The binder covers a surface of the hydrogenase maturation factor HypA, from Vibrio sp. vnigr-6D03, that combines an exposed β-strand near the C-terminus with neighboring helices. In the starting design, the binder's N-terminal segment pairs with that strand, a loop crosses the target's first helix, and two binder helices lie against the helical part of the site.

Target sequence: MHEMSICESIVQTLDQQAQQQSFSRVKTVCLEIGQLASVEIDALTFCFDVVANDTIAHGAELVIERVAGSAWCEPCQRTVALEARYSPCQYCGSFGLLLTGGDEMRIKEVEVN

Starting binder sequence: NRRIPIDASAEPNFTKEQWERIVAKHIRIVENARGKKDRKKFELALGMLLGEFEDFLKREAAQ

This is the structural model for those sequences.
């Protein structure tokens, strides 16, 4: 769903950074993608190859770091792991947990020549 | 090789004009995949284009 626009956002950001940091070719793009972000990694990887063509990131390797889902469970007074954004607490079954991690969508760094 | 920290959001934040350019670019990508007779790439690219179009329409309706 959002994979194309995410990839376009990445390339736009890299173009801006290339001007600011004086690089003209990207070898590796390292992303931080949370487990609870609504992104299909295989589709994102395919889309990136397509979108990056004819850009400074053409042929660049996409390295994805996943961040585990976590949320605060008020009844349990603790942070619990989440596999899906709206899952109940595995300990008490409560819903509506407060998300504390796993929704990241960031460009962490790039490797350039 | 150099490693350059970016530490920036990858969430899309495009103007209407930027979205129109992105859609046009993706249409060219779909046409290129069709011209190379790459069925998997064509189907994936077309599916992504339809999804982005749906998101665009939702934004127009919200304004």
């Amino acid at each position: 769903m959002h994979e194309m626009s995410i990839c376009e956002s990445i390339v736009q950001t890299l173009d801006q950074q290339a001007q600011q940091q004086s690089f003209s070719r990207v070898k590796t793009v390292c992303l931080e993608i949370g487990q609870l972000a609504s992104v299909e990694i295989d589709a994102l990887t395919f889309c990136f190859d397509v979108v990056a063509n004819d850009t400074i990131a053409h042929g660049a390797e996409l390295v994805i770091e996943r961040v585990a889902g976590s949320a605060w469970c008020e009844p349990c007074q603790r942070t619990v792991a989440l596999e899906a954004r709206y899952s109940p607490c595995q300990y008490c079954g409560s819903f509506g947990l407060l998300l504390t991690g796993g929704d990241e969508m960031r460009i962490k760094e790039v490797e350039v020549n | 090789n150099r490693r350059i920290p970016i530490d920036a959001s990858a969430e899309p934040n495009f103007t209407k004009e930027q979205w129109e350019r992105i859609v046009a670019k993706h249409i060219r990508i779909v046409e290129n995949a069709r011209g190379k007779k790459d069925r998997k790439k064509f189907e994936l690219a077309l599916g992504m284009l339809l999804g982005e179009f749906e998101d665009f329409l939702k934004r127009e309706a919200a304004q």

All structures and binding effects described here are predictions from a model, and none is an experimental finding. Each candidate is made from the incumbent, the best design so far, and compared with it. Substitutions are always in the binder.

## Candidate 1: Trp19Tyr and Gly51Phe

Trp19, in the binder's first helix, rests against the target's Ser5, while Gly51, in the second helix, grazes the target's Met1. The predicted effect of the pair is positive, and this candidate becomes the incumbent. Tyr19 and Phe51 make only marginal contact with those same partners, so the contacts do not explain the gain, and neither substitution can be credited alone.

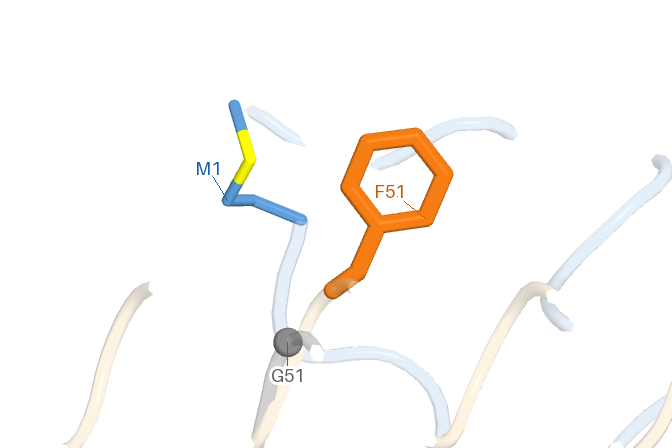
Gly51Phe beside the target's Met1, with the old side chain in gray, the new one in orange and target residues in blue. Throughout, dashed lines are the polar contacts of just the one model drawn; only those that persist from model to model count as bonds in the text.

## Candidate 2: Phe14Asp, Lys25Met and Leu44Tyr

Phe14, in the loop, covers the target's Ser5, Glu8 and Ser9. Lys25, in the first helix, forms a salt bridge with Glu8, and Leu44, in the second, leans on the target's Phe46. By the model, this candidate is far less likely to bind, and it has no reliable placement on the target. Putting a carboxylate near Glu8 while removing a positive partner could be costly, but the substitutions cannot be judged separately.

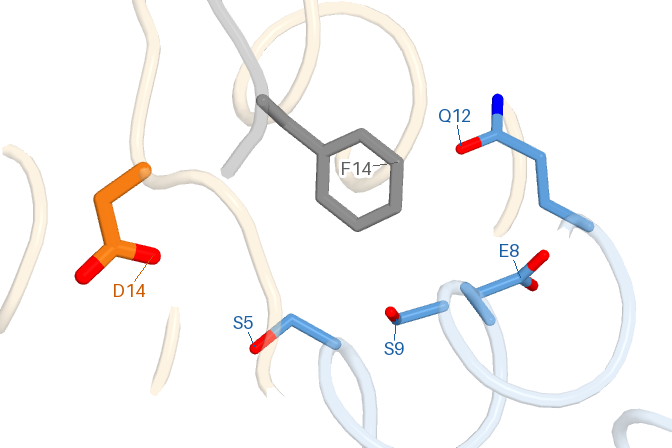
Phe14Asp, with the variant overlaid on the earlier design's pose, near the target's Ser5, Glu8, Ser9 and Gln12.

## Candidate 3: Ala8Tyr, Glu11Phe and Ile22Ser

Ala8 pairs through its backbone with the target's Ile107, Glu11 in the loop lies against the target's Met105, and Ile22 in the first helix touches the target's Glu8. The combination is computed to be highly unfavorable. The model cannot position the binder with confidence. The new rings may crowd the strand and loop, or serine may leave a gap beside Glu8.

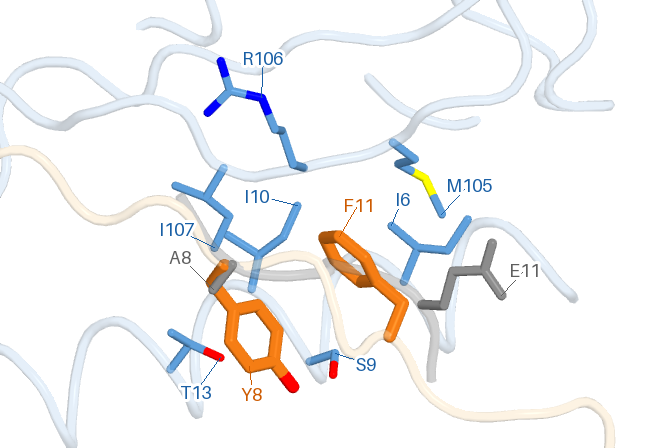
Ala8Tyr and Glu11Phe among target residues including Ile10, Thr13, Met105 and Ile107.

## Candidate 4: Ile4Ala and Ile22Val

Ile4, in the binder's first strand, nestles against the target's Phe23 and Val112 and pairs with the backbone of Val110. Ile22 touches the target's Glu8. This candidate is expected to be a weaker binder. Ala4 keeps the backbone pairing and Phe23 but no longer reaches Val112. Val22 still meets Glu8, although the binder's His26 loses its hydrogen bond to that residue. Reduced nonpolar packing is a plausible cause, and new hydrogen bonds to the target's Lys27 and Gln21 evidently do not compensate.

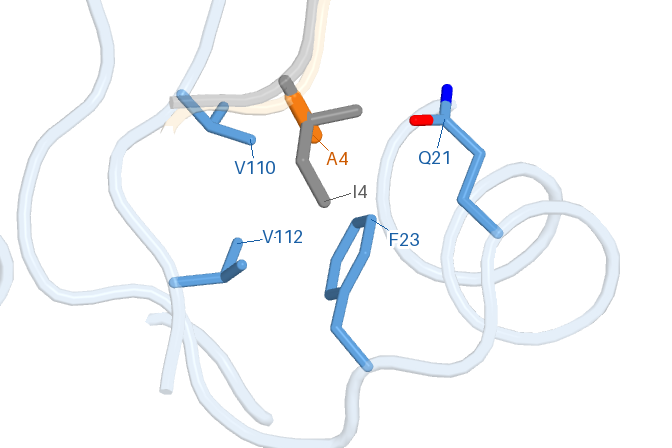
Ile4Ala near the target's Gln21, Phe23, Val110 and Val112.

## Candidate 5: Lys25Asn

Lys25 lies along the target's Glu8 and forms a salt bridge with it. With asparagine here, the predicted effect is negative. Asn25 hardly reaches Glu8, and the salt bridge is gone. The acidic patch probably favors the length and positive charge of lysine over a short, neutral amide.

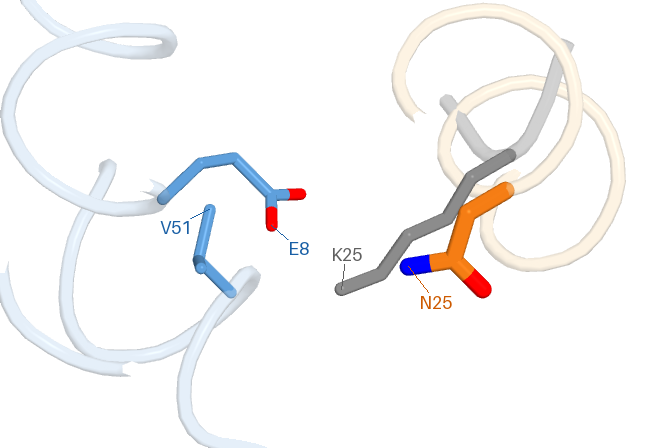
Lys25Asn beside the target's Glu8 and Val51.

## Candidate 6: Arg59Gly

Arg59, near the end of the binder's second helix, only brushes the target's His2. The model rates the glycine version more likely to bind, making it the incumbent. Gly59 has no lasting contact with the target, and some interactions elsewhere disappear, including a hydrogen bond from the binder's Glu52 to the target's Ser5. These changes offer no explanation for the improvement.

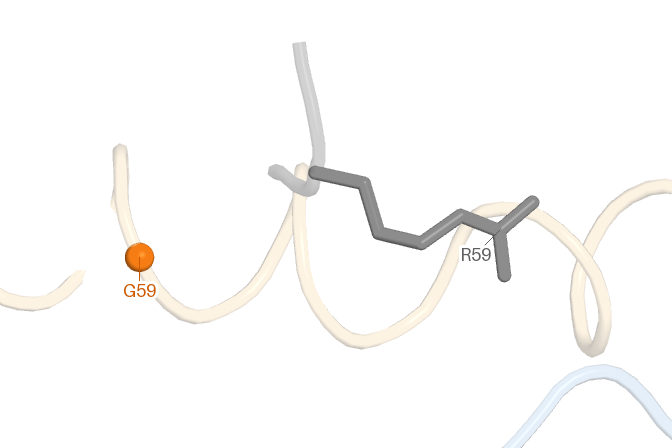
Arg59Gly, with the old binder overlaid on the new pose and no target residue close enough to draw.

## Candidate 7: His26Arg

His26, in the first helix, sits against the target's Met4 and hydrogen-bonds to Glu8. A much weaker binder is expected from this substitution. Yet Arg26 keeps Met4, forms a salt bridge with Glu8 and hydrogen-bonds to the target's Ser5, while the binder's Phe14 loses touch with Ser5. The long side chain may fit poorly where a compact ring sat. Added polar contacts do not guarantee a better prediction.

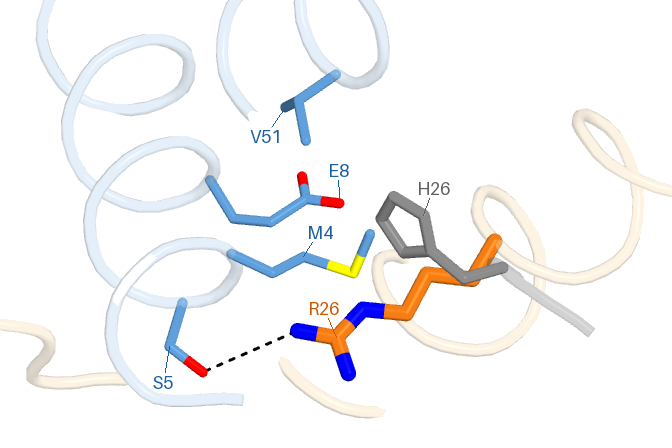
His26Arg among the target's Met4, Ser5, Glu8 and Val51.

## Candidate 8: Glu11Asp

Glu11 rests on the target's Met105, and its backbone hydrogen-bonds to the target's Ser9. Shortening it by one methylene group is computed to be strongly unfavorable. Asp11 still touches Met105 but loses the bond to Ser9. Since the charge is unchanged, the cause is probably reach or loop geometry.

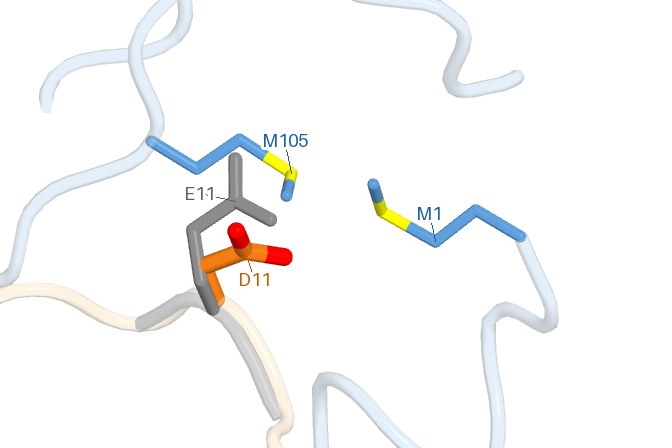
Glu11Asp near the target's Met1 and Met105.

## Candidate 9: Glu54Ala

Glu54 lies in the binder's second helix and has no persistent contact with the target. The predicted effect is large and positive, so Ala54 is carried forward in the new incumbent. Alanine makes no steady contact either, which points to an indirect cause. It may stabilize the helix, or losing a negative charge may help against a largely acidic target.

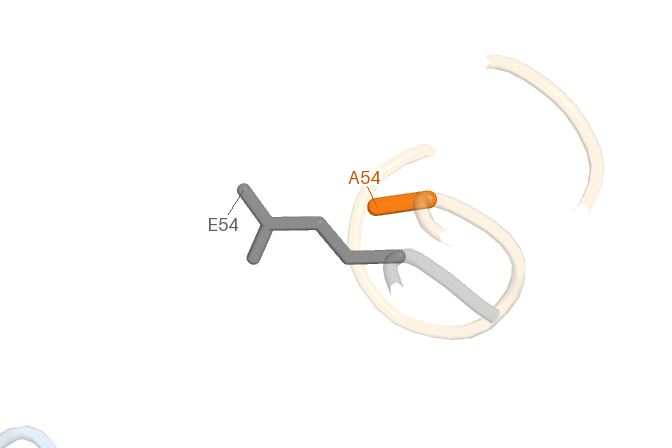
Glu54Ala, with no target residue close enough to draw.

## Candidate 10: Gly59Arg

Gly59 holds no steady contact with the target, and this substitution restores the starting residue. The candidate is less likely to bind, by the model. Arg59 again skims the target's His2, and the binder's Asp55 now touches the target's Met1. The result agrees with candidate 6, though the contacts still give no clear reason.

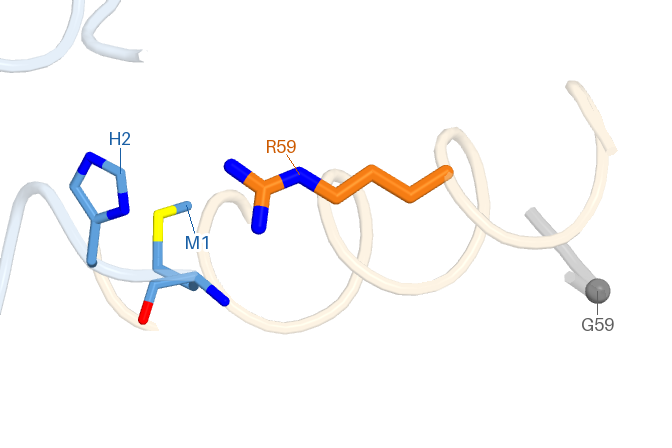
Gly59Arg, with the old binder overlaid on the new pose, near the target's Met1 and His2.

## Candidate 11: Asp7Gly, Phe51Gly and Gly59Arg

Asp7, in the binder's second strand, forms a salt bridge with the target's Arg106 and backbone hydrogen bonds with Ile107 and Lys108. Phe51 by now lies against the target's Glu3 and Ala43, while Gly59 stays clear of the target. Together the substitutions are computed to be favorable, and all three pass into the incumbent.

Gly7 gives up the salt bridge but keeps the backbone pairing, and neither Gly51 nor Arg59 makes steady contact. Elsewhere, the binder's Tyr19 gains packing and a hydrogen bond with the target's Ser5, and its Lys41 settles on Phe46, while some contact with Met4 is lost. Because Gly59Arg alone is unfavorable in the model, the benefit presumably comes from the other substitutions or from the combination.

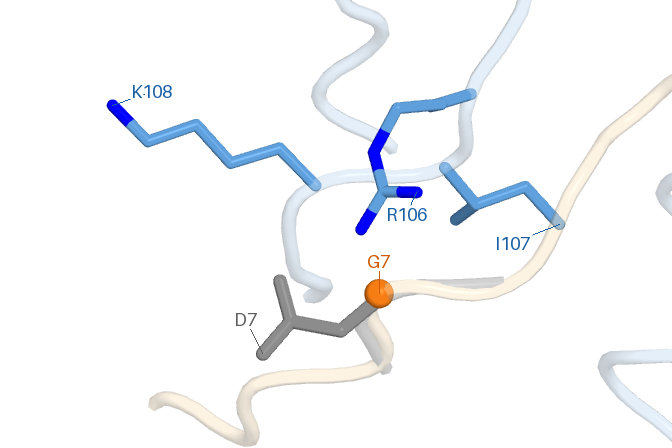
Asp7Gly beside the target's Arg106, Ile107 and Lys108.

## Candidate 12: Ile6Lys and Ile22Asn

The binder's Ile6, between its strands, tucks among the target's Gln17, Ile107, Glu109 and Val110 and pairs with the backbone of Lys108. Ile22 touches the target's Glu8. This candidate is expected to be a far weaker binder, and no dependable binding arrangement emerges. Burying lysine in a partly nonpolar groove is likely to be costly, but Asn22 may share the blame.

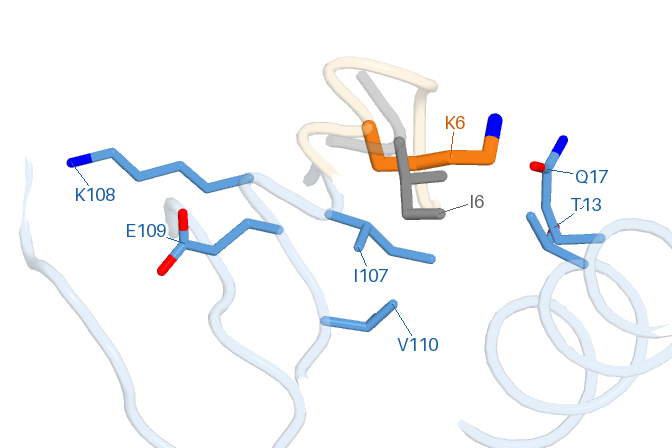
Ile6Lys among target residues including Gln17, Ile107, Glu109 and Val110.

## Candidate 13: Arg2Ile

Arg2, in the first strand, pairs through its backbone with the target's Val112. Here the predicted effect is strongly negative. Ile2 keeps that pairing and adds side-chain packing on Val112, but the binder's Ile4 loses the target's Gln21, and Tyr19 loses Ser5. Despite some new contacts along the binder's first helix, the substitution may seat the binder less well, or the positive charge may matter near an acidic surface.

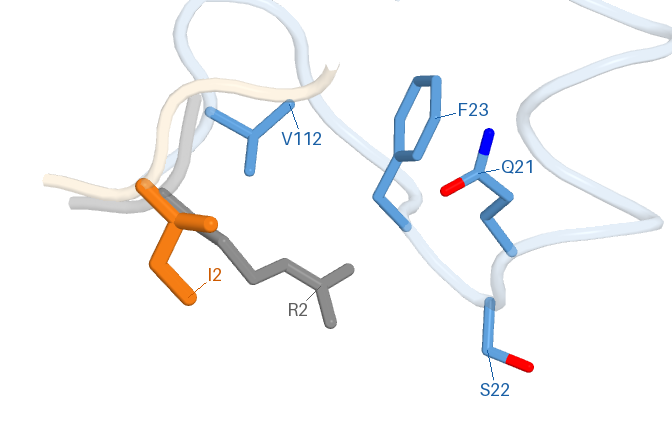
Arg2Ile near the target's Gln21, Ser22, Phe23 and Val112.

## Candidate 14: Phe42Leu

Phe42, in the second helix, rests against the target's Val50. By the model, the candidate is about as likely to bind as before, and the incumbent stays. Leu42 makes the same contact, suggesting that this spot accepts a nonpolar side chain with or without a ring.

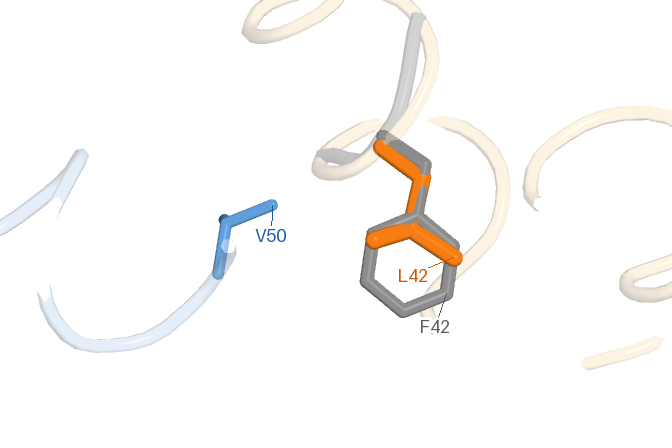
Phe42Leu beside the target's Val50.

## Candidate 15: His26Glu

His26 still lies on the target's Met4 and hydrogen-bonds to Glu8. Glutamate here is computed to be very unfavorable. Glu26 keeps Met4 but loses the bond to Glu8, which it may repel. The binder's Tyr19 also loses the target's Ser5, and Lys41 loses a salt bridge to the target's Asp49. With arginine faring badly too, histidine's shape probably matters alongside its hydrogen bonding.

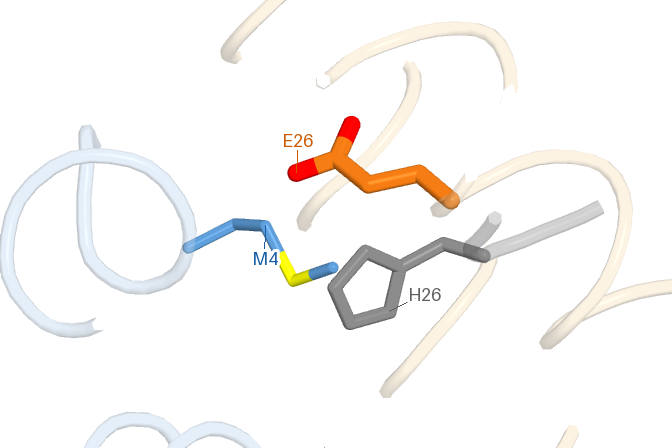
His26Glu, with the old binder overlaid on the new pose, beside the target's Met4.

## Candidate 16: Glu11Asp

In the current incumbent, Glu11 hydrogen-bonds to the target's His2 and lies against Met105. The aspartate version is again far less likely to bind, by the model. Asp11 loses both partners and instead hydrogen-bonds through its backbone to the target's Ser9, while the Tyr19 contacts with Ser5 and the Lys41 bridge to Asp49 vanish. The losses differ from those in candidate 8, so the shorter side chain seems a better explanation than any single bond.

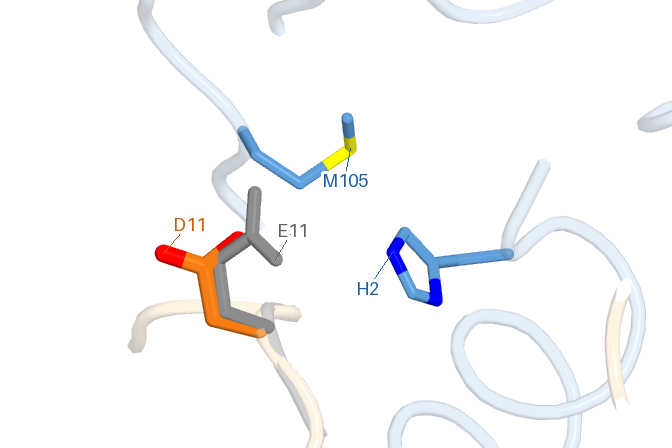
Glu11Asp near the target's His2 and Met105.

## The overall best design

Candidate 11 is the best design, and it is expected to be a much stronger binder than the start, with a confidently modelled interface. It differs from the start by Asp7Gly, Trp19Tyr and Glu54Ala, since positions 51 and 59 have returned to their original residues.

Final binder sequence: NRRIPIGASAEPNFTKEQYERIVAKHIRIVENARGKKDRKKFELALGMLLGEFADFLKREAAQ

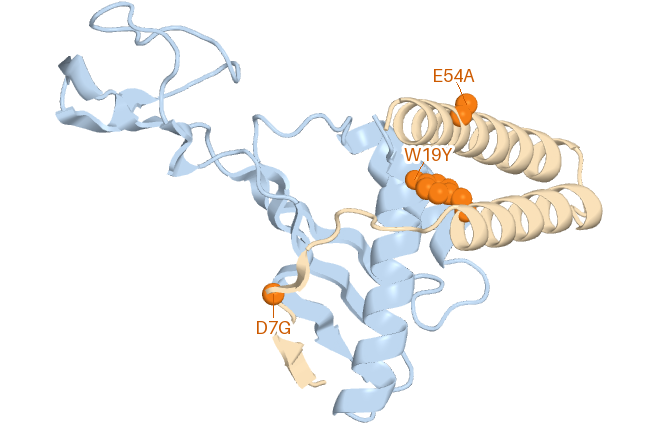
The final complex, with the target in pale blue, the binder in pale orange and the side chains that differ from the start as orange spheres.

## What this target wants from a binder

The predictions favor backbone pairing along the target's Met105 to Val112, with nonpolar side chains at binder positions 4 and 6 filling the space beside Phe23, Ile107, Val110 and Val112. The evidence for those isoleucines comes from combined substitutions, as does that for Phe14 over the target's Ser5, Glu8 and Ser9.

Single substitutions give firmer guidance. The model prefers arginine to isoleucine at binder position 2, full-length glutamate at 11, lysine at 25 to pair with the target's Glu8, and histidine at 26 between Met4 and Glu8. Away from the interface, it strongly prefers alanine to glutamate at 54.

In the final model, the binder's second helix covers the target's Met4, Phe46, Cys47 and Val50 with mostly nonpolar side chains, and either phenylalanine or leucine serves at 42. The binder's Tyr19 and Glu52 hydrogen-bond to the target's Ser5.

The predictions argue against placing acidic residues beside the target's Glu8, shortening the side chain at 11 or 25, or replacing the isoleucines at 4, 6 and 22 with smaller or polar residues. They also caution against judging a substitution only by the contacts it adds.